The target is the bacterial flagellar basal-body rod protein FlgC.

Target sequence: MKISEIVDIGVSGLLAQRARMAATASNLANAQTTRTPEGGPYRRRDPVFTTSAVGGPFADRLSRAVRKVEVARVALDPRPALTRFDPGHPDADDQGHVALPRVNTVEELSNMMSASRAYQANLLILRKAREMARAALGIGS

Starting binder: MTEEEFRAVARAFLDLLRRLERLAGLLADSFERDEDGPSDAIDREEDAVDRQYEESMAFFARWLEAAR

Backbone model:
């Protein structure tokens, strides 16, 4: 496998995890946002990913089998908002209910940690590629 | 957990992300130009990332337990 292909794998992974981390941060920061410029409560964001091969048809067997990850789009949660009885709230309706984002903060915190671990793992791929490049040039670490 | 606390956790998470992105950019730039790049800057950012990553993960773990 070429060093350039290892770098492609690492960079694609970082971009994918960046999208996941950004969406998770937005979801957590807006877990109680009842009014947005689009109207209604904040809608949970969920990145959708796809994969593609890193090697061409003449690449070795390992390169052809290895996949890189790309962000296809960021989806908004289609499920209806949650409601809470809070008649004193400025965004309460005629019945005293407030529409709330459908965000589970325990799940978002867990997602933050998982995404951070995945991002760090992709950084280790790039660190390793750098070590290999330095070794090939005969330069000490 | 209050709205302010959620935003504080999200901010800490975004700060970690910014530092990770800076390191990723330095590494990617060194490969794109097919040269070793500014090794001192990469080494310094790697050390800073390692330190902040461990601190951030410990911080997030405490908030995860508090939210359960």
């Amino acid at each position: 496998m070429k060093i350039s292909e290892i770098v492609d794998i690492g960079v694609s992974g970082l971009l994918a995890q960046r999208a996941r981390m950004a969406a998770t941060a937005s979801n957590l920061a807006n877990a109680q946002t009842t009014r947005t410029p689009e109207g209604g409560p904040y809608r949970r964001r969920d990145p959708v990913f796809t994969t593609s091969a890193v090697g061409g048809p003449f690449a070795d067997r390992l390169s052809r089998a290895v996949r890189k990850v790309e962000v296809a789009r960021v989806a908004l949660d289609p499920r209806p908002a949650l409601t809470r009885f809070d008649p004193g709230h400025p965004d309460a309706d005629d019945q005293g209910h407030v529409a709330l984002p459908r965000v589970n903060t325990v799940e978002e915190l867990s997602n933050m940690m998982s995404a951070s671990r995945a991002y760090q793992a992709n950084l280790l791929i790039l660190r390793k590629a750098r070590e290999m490049a330095r070794a090939a040039l005969g330069i000490g670490s | 957990m209050t709205e302010e606390e959620f935003r504080a956790v999200a901010r800490a998470f975004l700060d970690l992300l910014r530092r990770l992105e800076r390191l990723a950019g330095l590494l990617a730039d060194s490969f794109e130009r097919d040269e070793d790049g500014p090794s001192d800057a990469i080494d310094r950012e790697e050390d800073a990332v390692d330190r902040q990553y461990e601190e951030s993960m410990a911080f997030f773990a405490r908030w995860l337990e508090a939210a359960r």

All structures and binding outcomes here are computed predictions, not measurements.

## Round 1

Problem: The parent sequence, meaning the best design so far, is the starting binder. What does the replacement V49Y do in its second helix?

Solution: It scores below the parent. V49 only grazes target Q120 and R127, and with tyrosine the binder has no reliable placement. The ring may be too bulky here.

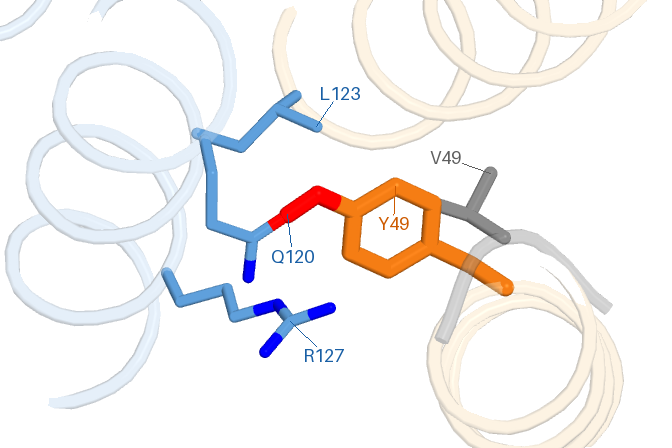
V49Y beside target Q120, L123 and R127, with the old side chain gray, the new one orange and target residues blue. These views use one predicted model apiece and draw its polar contacts as dashes; a bond that most other predictions lack is treated as absent in the text.

## Round 2

Problem: How does Y53N, in helix 2, fare?

Solution: It is predicted to bind worse. Y53 rests against target S116 and Q120, a surface that the smaller asparagine probably cannot cover, though the new complex is uncertain.

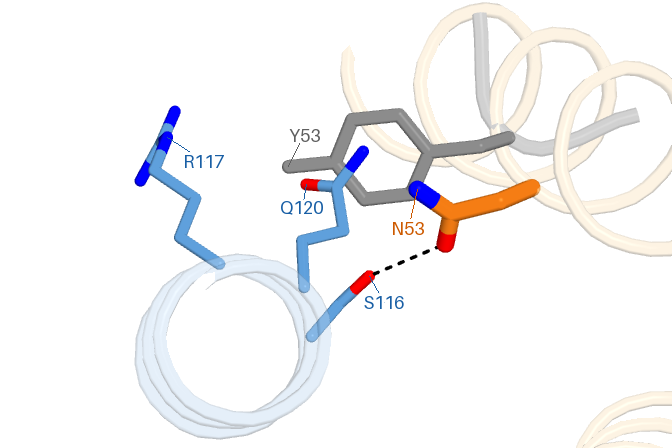
Y53N near target S116, R117 and Q120.

## Round 3

Problem: What follows from L14F/A61T, one replacement in each helix?

Solution: The pair is computed to be unfavorable. In the parent, L14 meets target A25 and A61 meets target M113. Larger side chains could crowd either spot, but no dependable structure emerges, and neither replacement can be singled out.

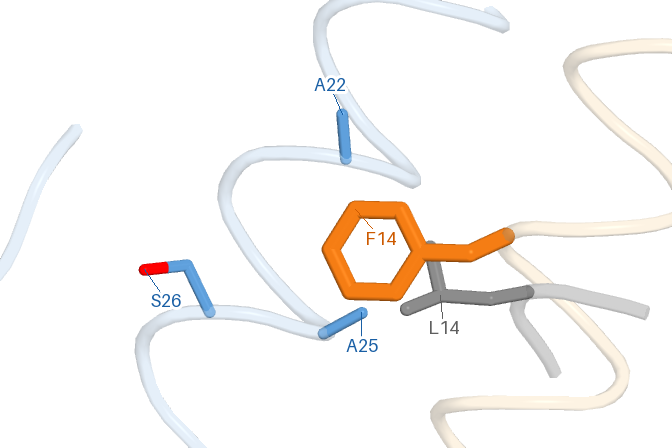
L14F near target A22, A25 and S26.

## Round 4

Problem: What is the effect of L17F in helix 1?

Solution: The variant is expected to be a weaker binder. L17 lies among target R18, M21 and Y119. A rigid ring may fit poorly there, although its position cannot be modelled with confidence.

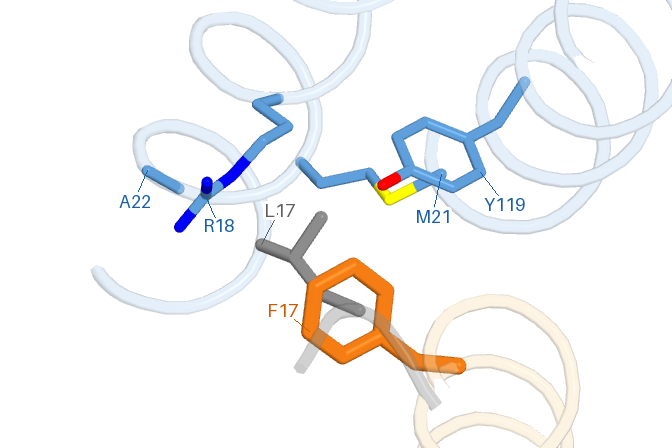
L17F among target R18, M21, A22 and Y119.

## Round 5

Problem: How does F6D/F60Y compare with the parent sequence?

Solution: It scores below the parent. F6 in helix 1 touches target L28 and T105, while F60 in helix 2 touches target M112 and M113. Added polarity plausibly suits these largely nonpolar patches badly, but the docking is uncertain and the two effects are inseparable.

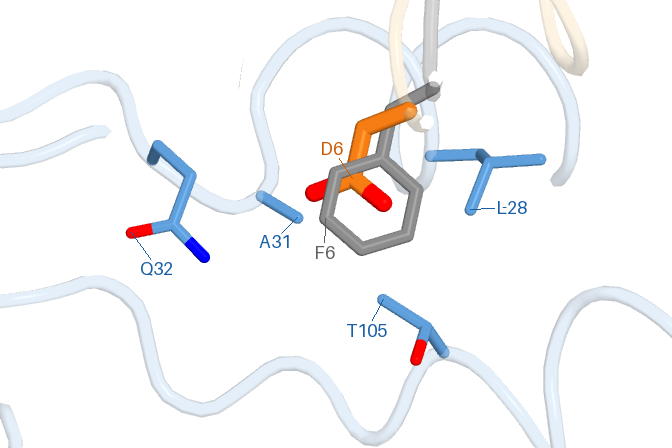
F6D near target L28, A31, Q32 and T105.

## Round 6

Problem: What does L20F do in helix 1?

Solution: It is predicted to bind far more tightly. Leucine reaches target Y119 and L123; phenylalanine keeps both and adds M21, S116 and Q120, apparently filling a hollow between target helices. Elsewhere, binder D50 gains a hydrogen bond to target Q120 and binder W63 meets target L109, while binder M57 leaves target S116. L20F is carried forward.

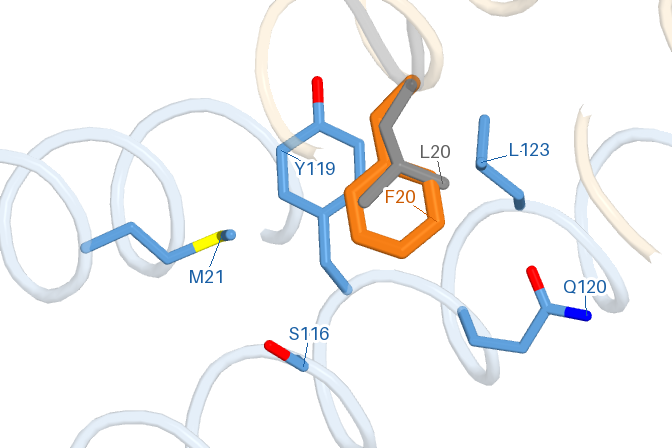
L20F among target M21, S116, Y119, Q120 and L123.

## Round 7

Problem: How does the new parent respond to Y53D?

Solution: Predicted binding is much weaker. Tyrosine covers target S116, R117 and Q120, whereas aspartate offers only a hydrogen bond to Q120. Binder D50 loses its bond to that glutamine, and binder M57 loses target R117. Broad packing seems to matter more here than a polar link.

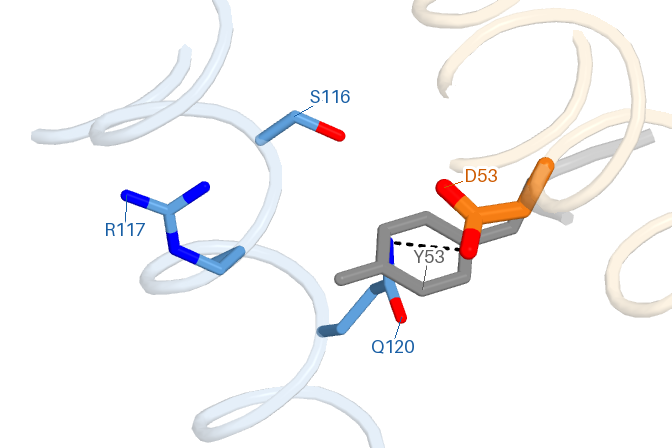
Y53D near target S116, R117 and Q120.

## Round 8

Problem: What happens with M57R in helix 2?

Solution: It scores far below the parent. M57 lies against target M113 and R117. Arginine gives no trustworthy complex, perhaps because it puts a positive charge beside that of R117.

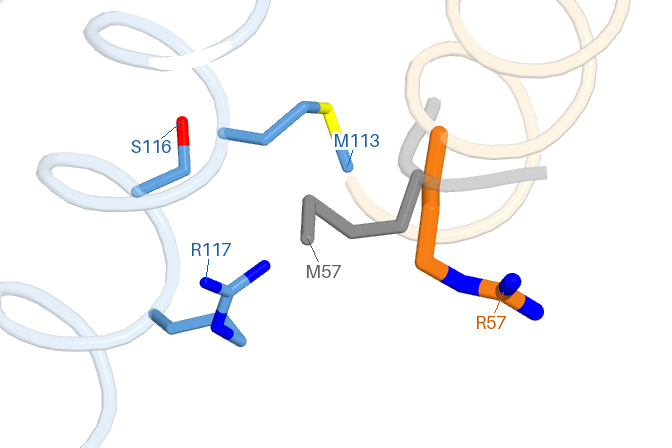
M57R near target M113, S116 and R117.

## Round 9

Problem: How does E21W, in helix 1, fare?

Solution: It is predicted to bind worse. E21 forms a salt bridge with target R18. Tryptophan still touches R18 and also reaches target L15, but the extra packing apparently does not repay the lost charge pair.

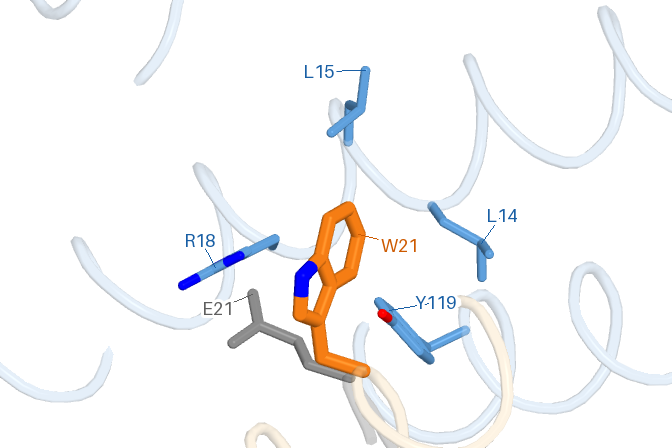
E21W near target L14, L15, R18 and Y119.

## Round 10

Problem: What does L14M do in helix 1?

Solution: It scores level with the parent, which is retained. Methionine, similarly sized and nonpolar, meets target A25 as leucine does. A new contact between binder L27 and target L126 brings no evident benefit.

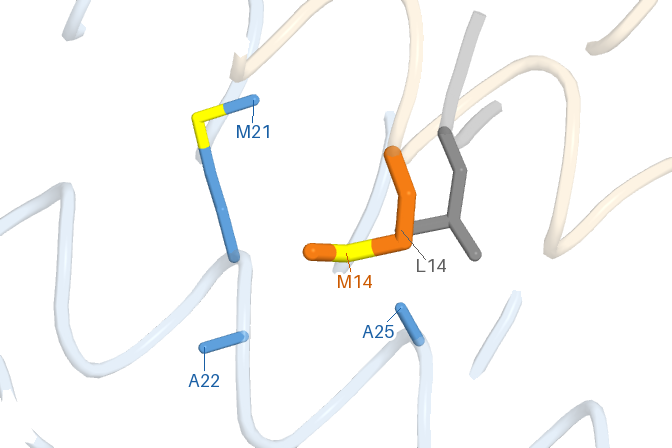
L14M near target M21, A22 and A25.

## Round 11

Problem: What follows from F20L/M57L?

Solution: The pair is computed to be strongly unfavorable. In the parent, F20 spans target M21 and the S116 to L123 stretch, and M57 meets target M113 and R117. The variant cannot be placed reliably. Undoing round 6 probably explains much of the loss, leaving the share of M57L unknown.

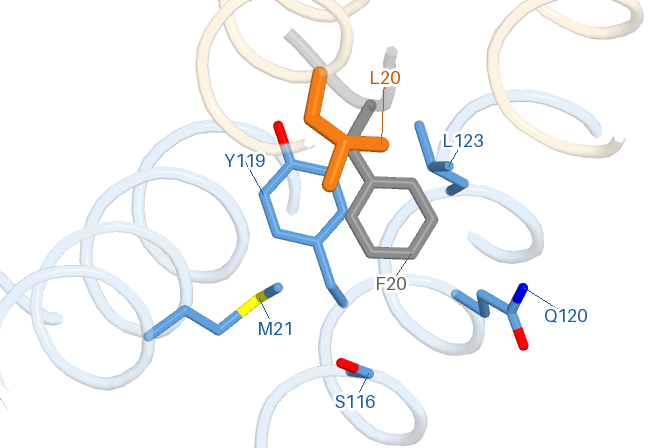
F20L among target M21, S116, Y119, Q120 and L123.

## Round 12

Problem: How does L17Q/Y53R compare with the parent sequence?

Solution: A much weaker binder is expected. L17 contacts target R18, M21 and Y119, and Y53 contacts target S116, R117 and Q120. More polar side chains may disrupt either patch, but no credible structure shows which.

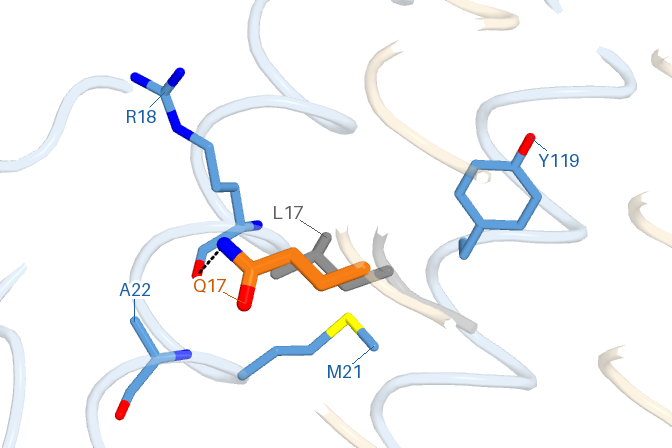
L17Q among target R18, M21, A22 and Y119.

## Round 13

Problem: What is the effect of L27D in helix 1?

Solution: It is predicted to bind far worse. Leucine leans on target R127, while aspartate instead forms a salt bridge with target R130, and binder M1 gains a backbone hydrogen bond to target Q32. Losing nonpolar packing and partly burying a charge may outweigh those gains.

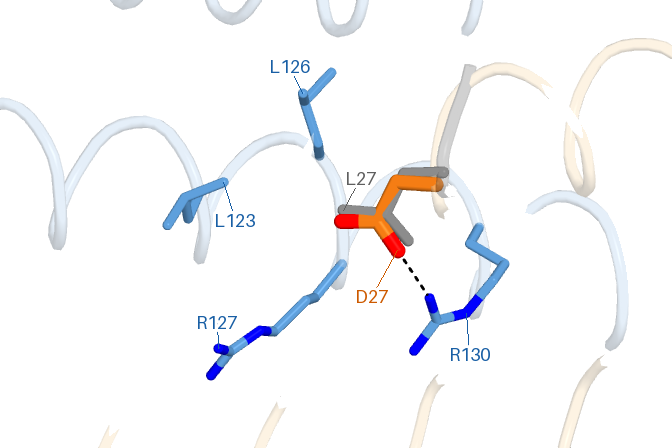
L27D near target L123, L126, R127 and R130.

## Round 14

Problem: What happens with F6G/D36F, in helix 1 and the connecting loop?

Solution: The pair scores above the parent. Glycine gives up packing against target L28, A31, Q32 and T105, merely brushing L28 and A29. Position 36 trades a salt bridge with target R134 for packing against A133, R134 and L137. Binder M1 also meets target T105, and binder G37 gains a backbone hydrogen bond to target R130. The new nonpolar patch may drive the gain, but neither replacement is tested alone. Both are carried forward.

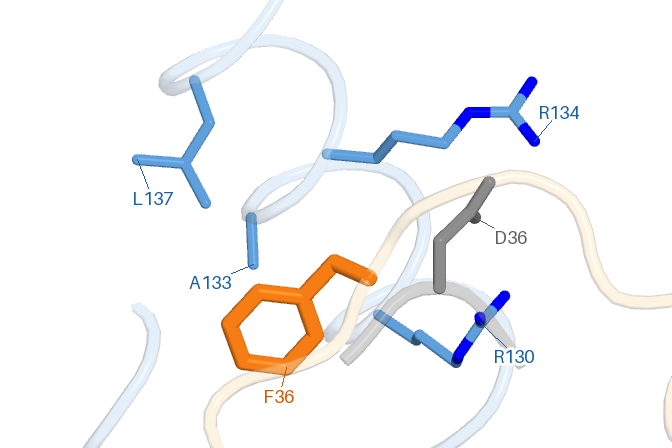
D36F near target R130, A133, R134 and L137, with the old binder laid onto the new pose.

## Round 15

Problem: How does the new parent respond to L17K?

Solution: Predicted binding is about unchanged, so L17 stays. Lysine keeps target R18 and M21 but loses Y119. Its flexible carbon chain may stand in for leucine more easily than the ring tried on an earlier parent.

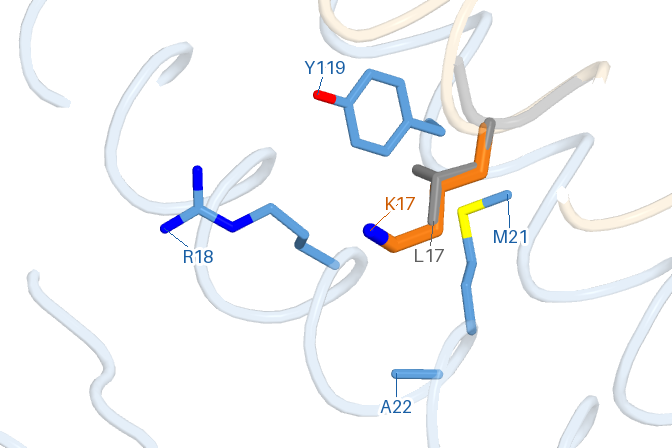
L17K among target R18, M21, A22 and Y119.

## Round 16

Problem: What does S30Q/I42D do on either side of the loop?

Solution: It scores about the same and is not kept. Target R130 loses its hydrogen bonds with binder S30 and G37 and its packing with I42, but gains binder L27, F36 and a salt bridge with E46. Binder F36 stops packing against target R134. These exchanges seem to cancel.

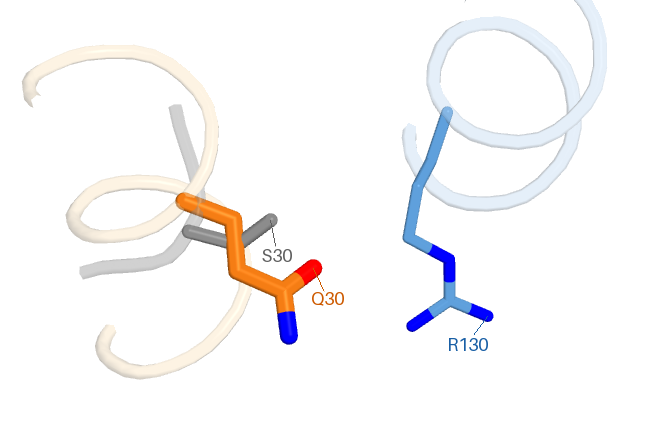
S30Q beside target R130.

## Round 17

Problem: How does A24G/Y53R, one replacement in each helix, fare?

Solution: It is predicted to bind much more weakly. Position 24 only skims the target either way. R53 contacts and hydrogen bonds to target Q120 but lacks tyrosine's reach to S116 and R117. Binder F13, F20 and D50 lose contacts with target T24, Q120 and R127, respectively. Losing the ring fits rounds 2 and 7, though glycine may also loosen helix 1.

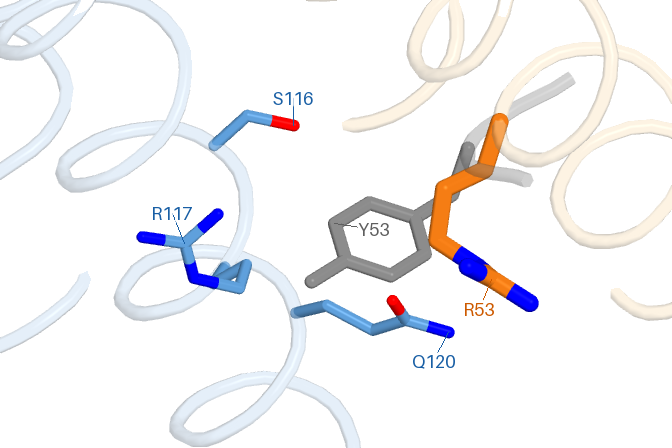
Y53R near target S116, R117 and Q120.

## Round 18

Problem: What is the effect of F13G in helix 1?

Solution: It is computed to be favorable and is kept. F13 covers target M21, T24, A25 and M112, while glycine hardly reaches M21 and M112. Binder V9 shifts from target M112 to L109, binder M1 joins it there, and binder L16 meets target M21. Removing bulk may let the helix settle differently, though the contacts do not fully explain the gain.

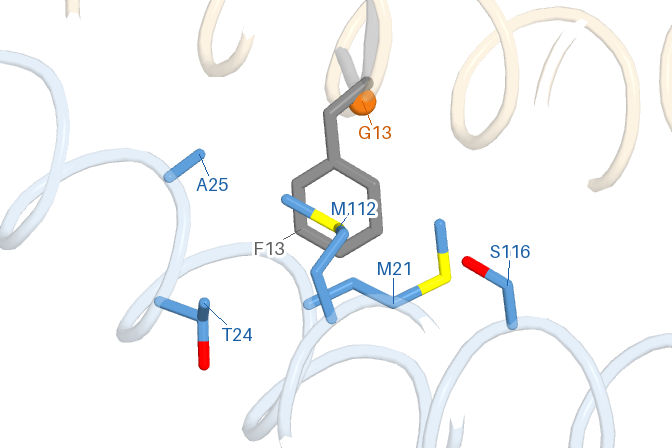
F13G near target M21, T24, A25, M112 and S116.

## What the predictions favor

The best design, F6G/F13G/L20F/D36F, is predicted to bind far better than the start.

Final sequence: MTEEEGRAVARAGLDLLRRFERLAGLLADSFERDEFGPSDAIDREEDAVDRQYEESMAFFARWLEAAR

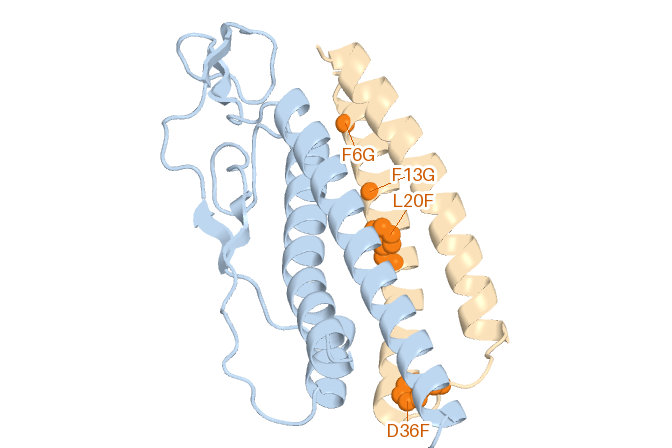
The final complex, with the target pale blue, the binder pale orange and side chains that differ from the start as orange spheres.

The predictions favor an aromatic center on the binder: F20 between target M21, Y119 and L123, and Y53 across target S116, R117 and Q120. Around it, they favor nonpolar side chains at binder positions 27 and 57, and glutamate at 21 facing target R18. Glycine is preferred to phenylalanine at 13, while glycine at 6 and phenylalanine at 36 are supported only as a pair. Position 14 tolerates methionine, and 17 tolerates lysine.

They disfavor shrinking binder F20, putting a polar, nonaromatic residue at 53, and introducing aspartate at 27 or arginine at 57. Rings are not helpful everywhere, since those tried at 17, 21 and 49 each score below their parent sequence.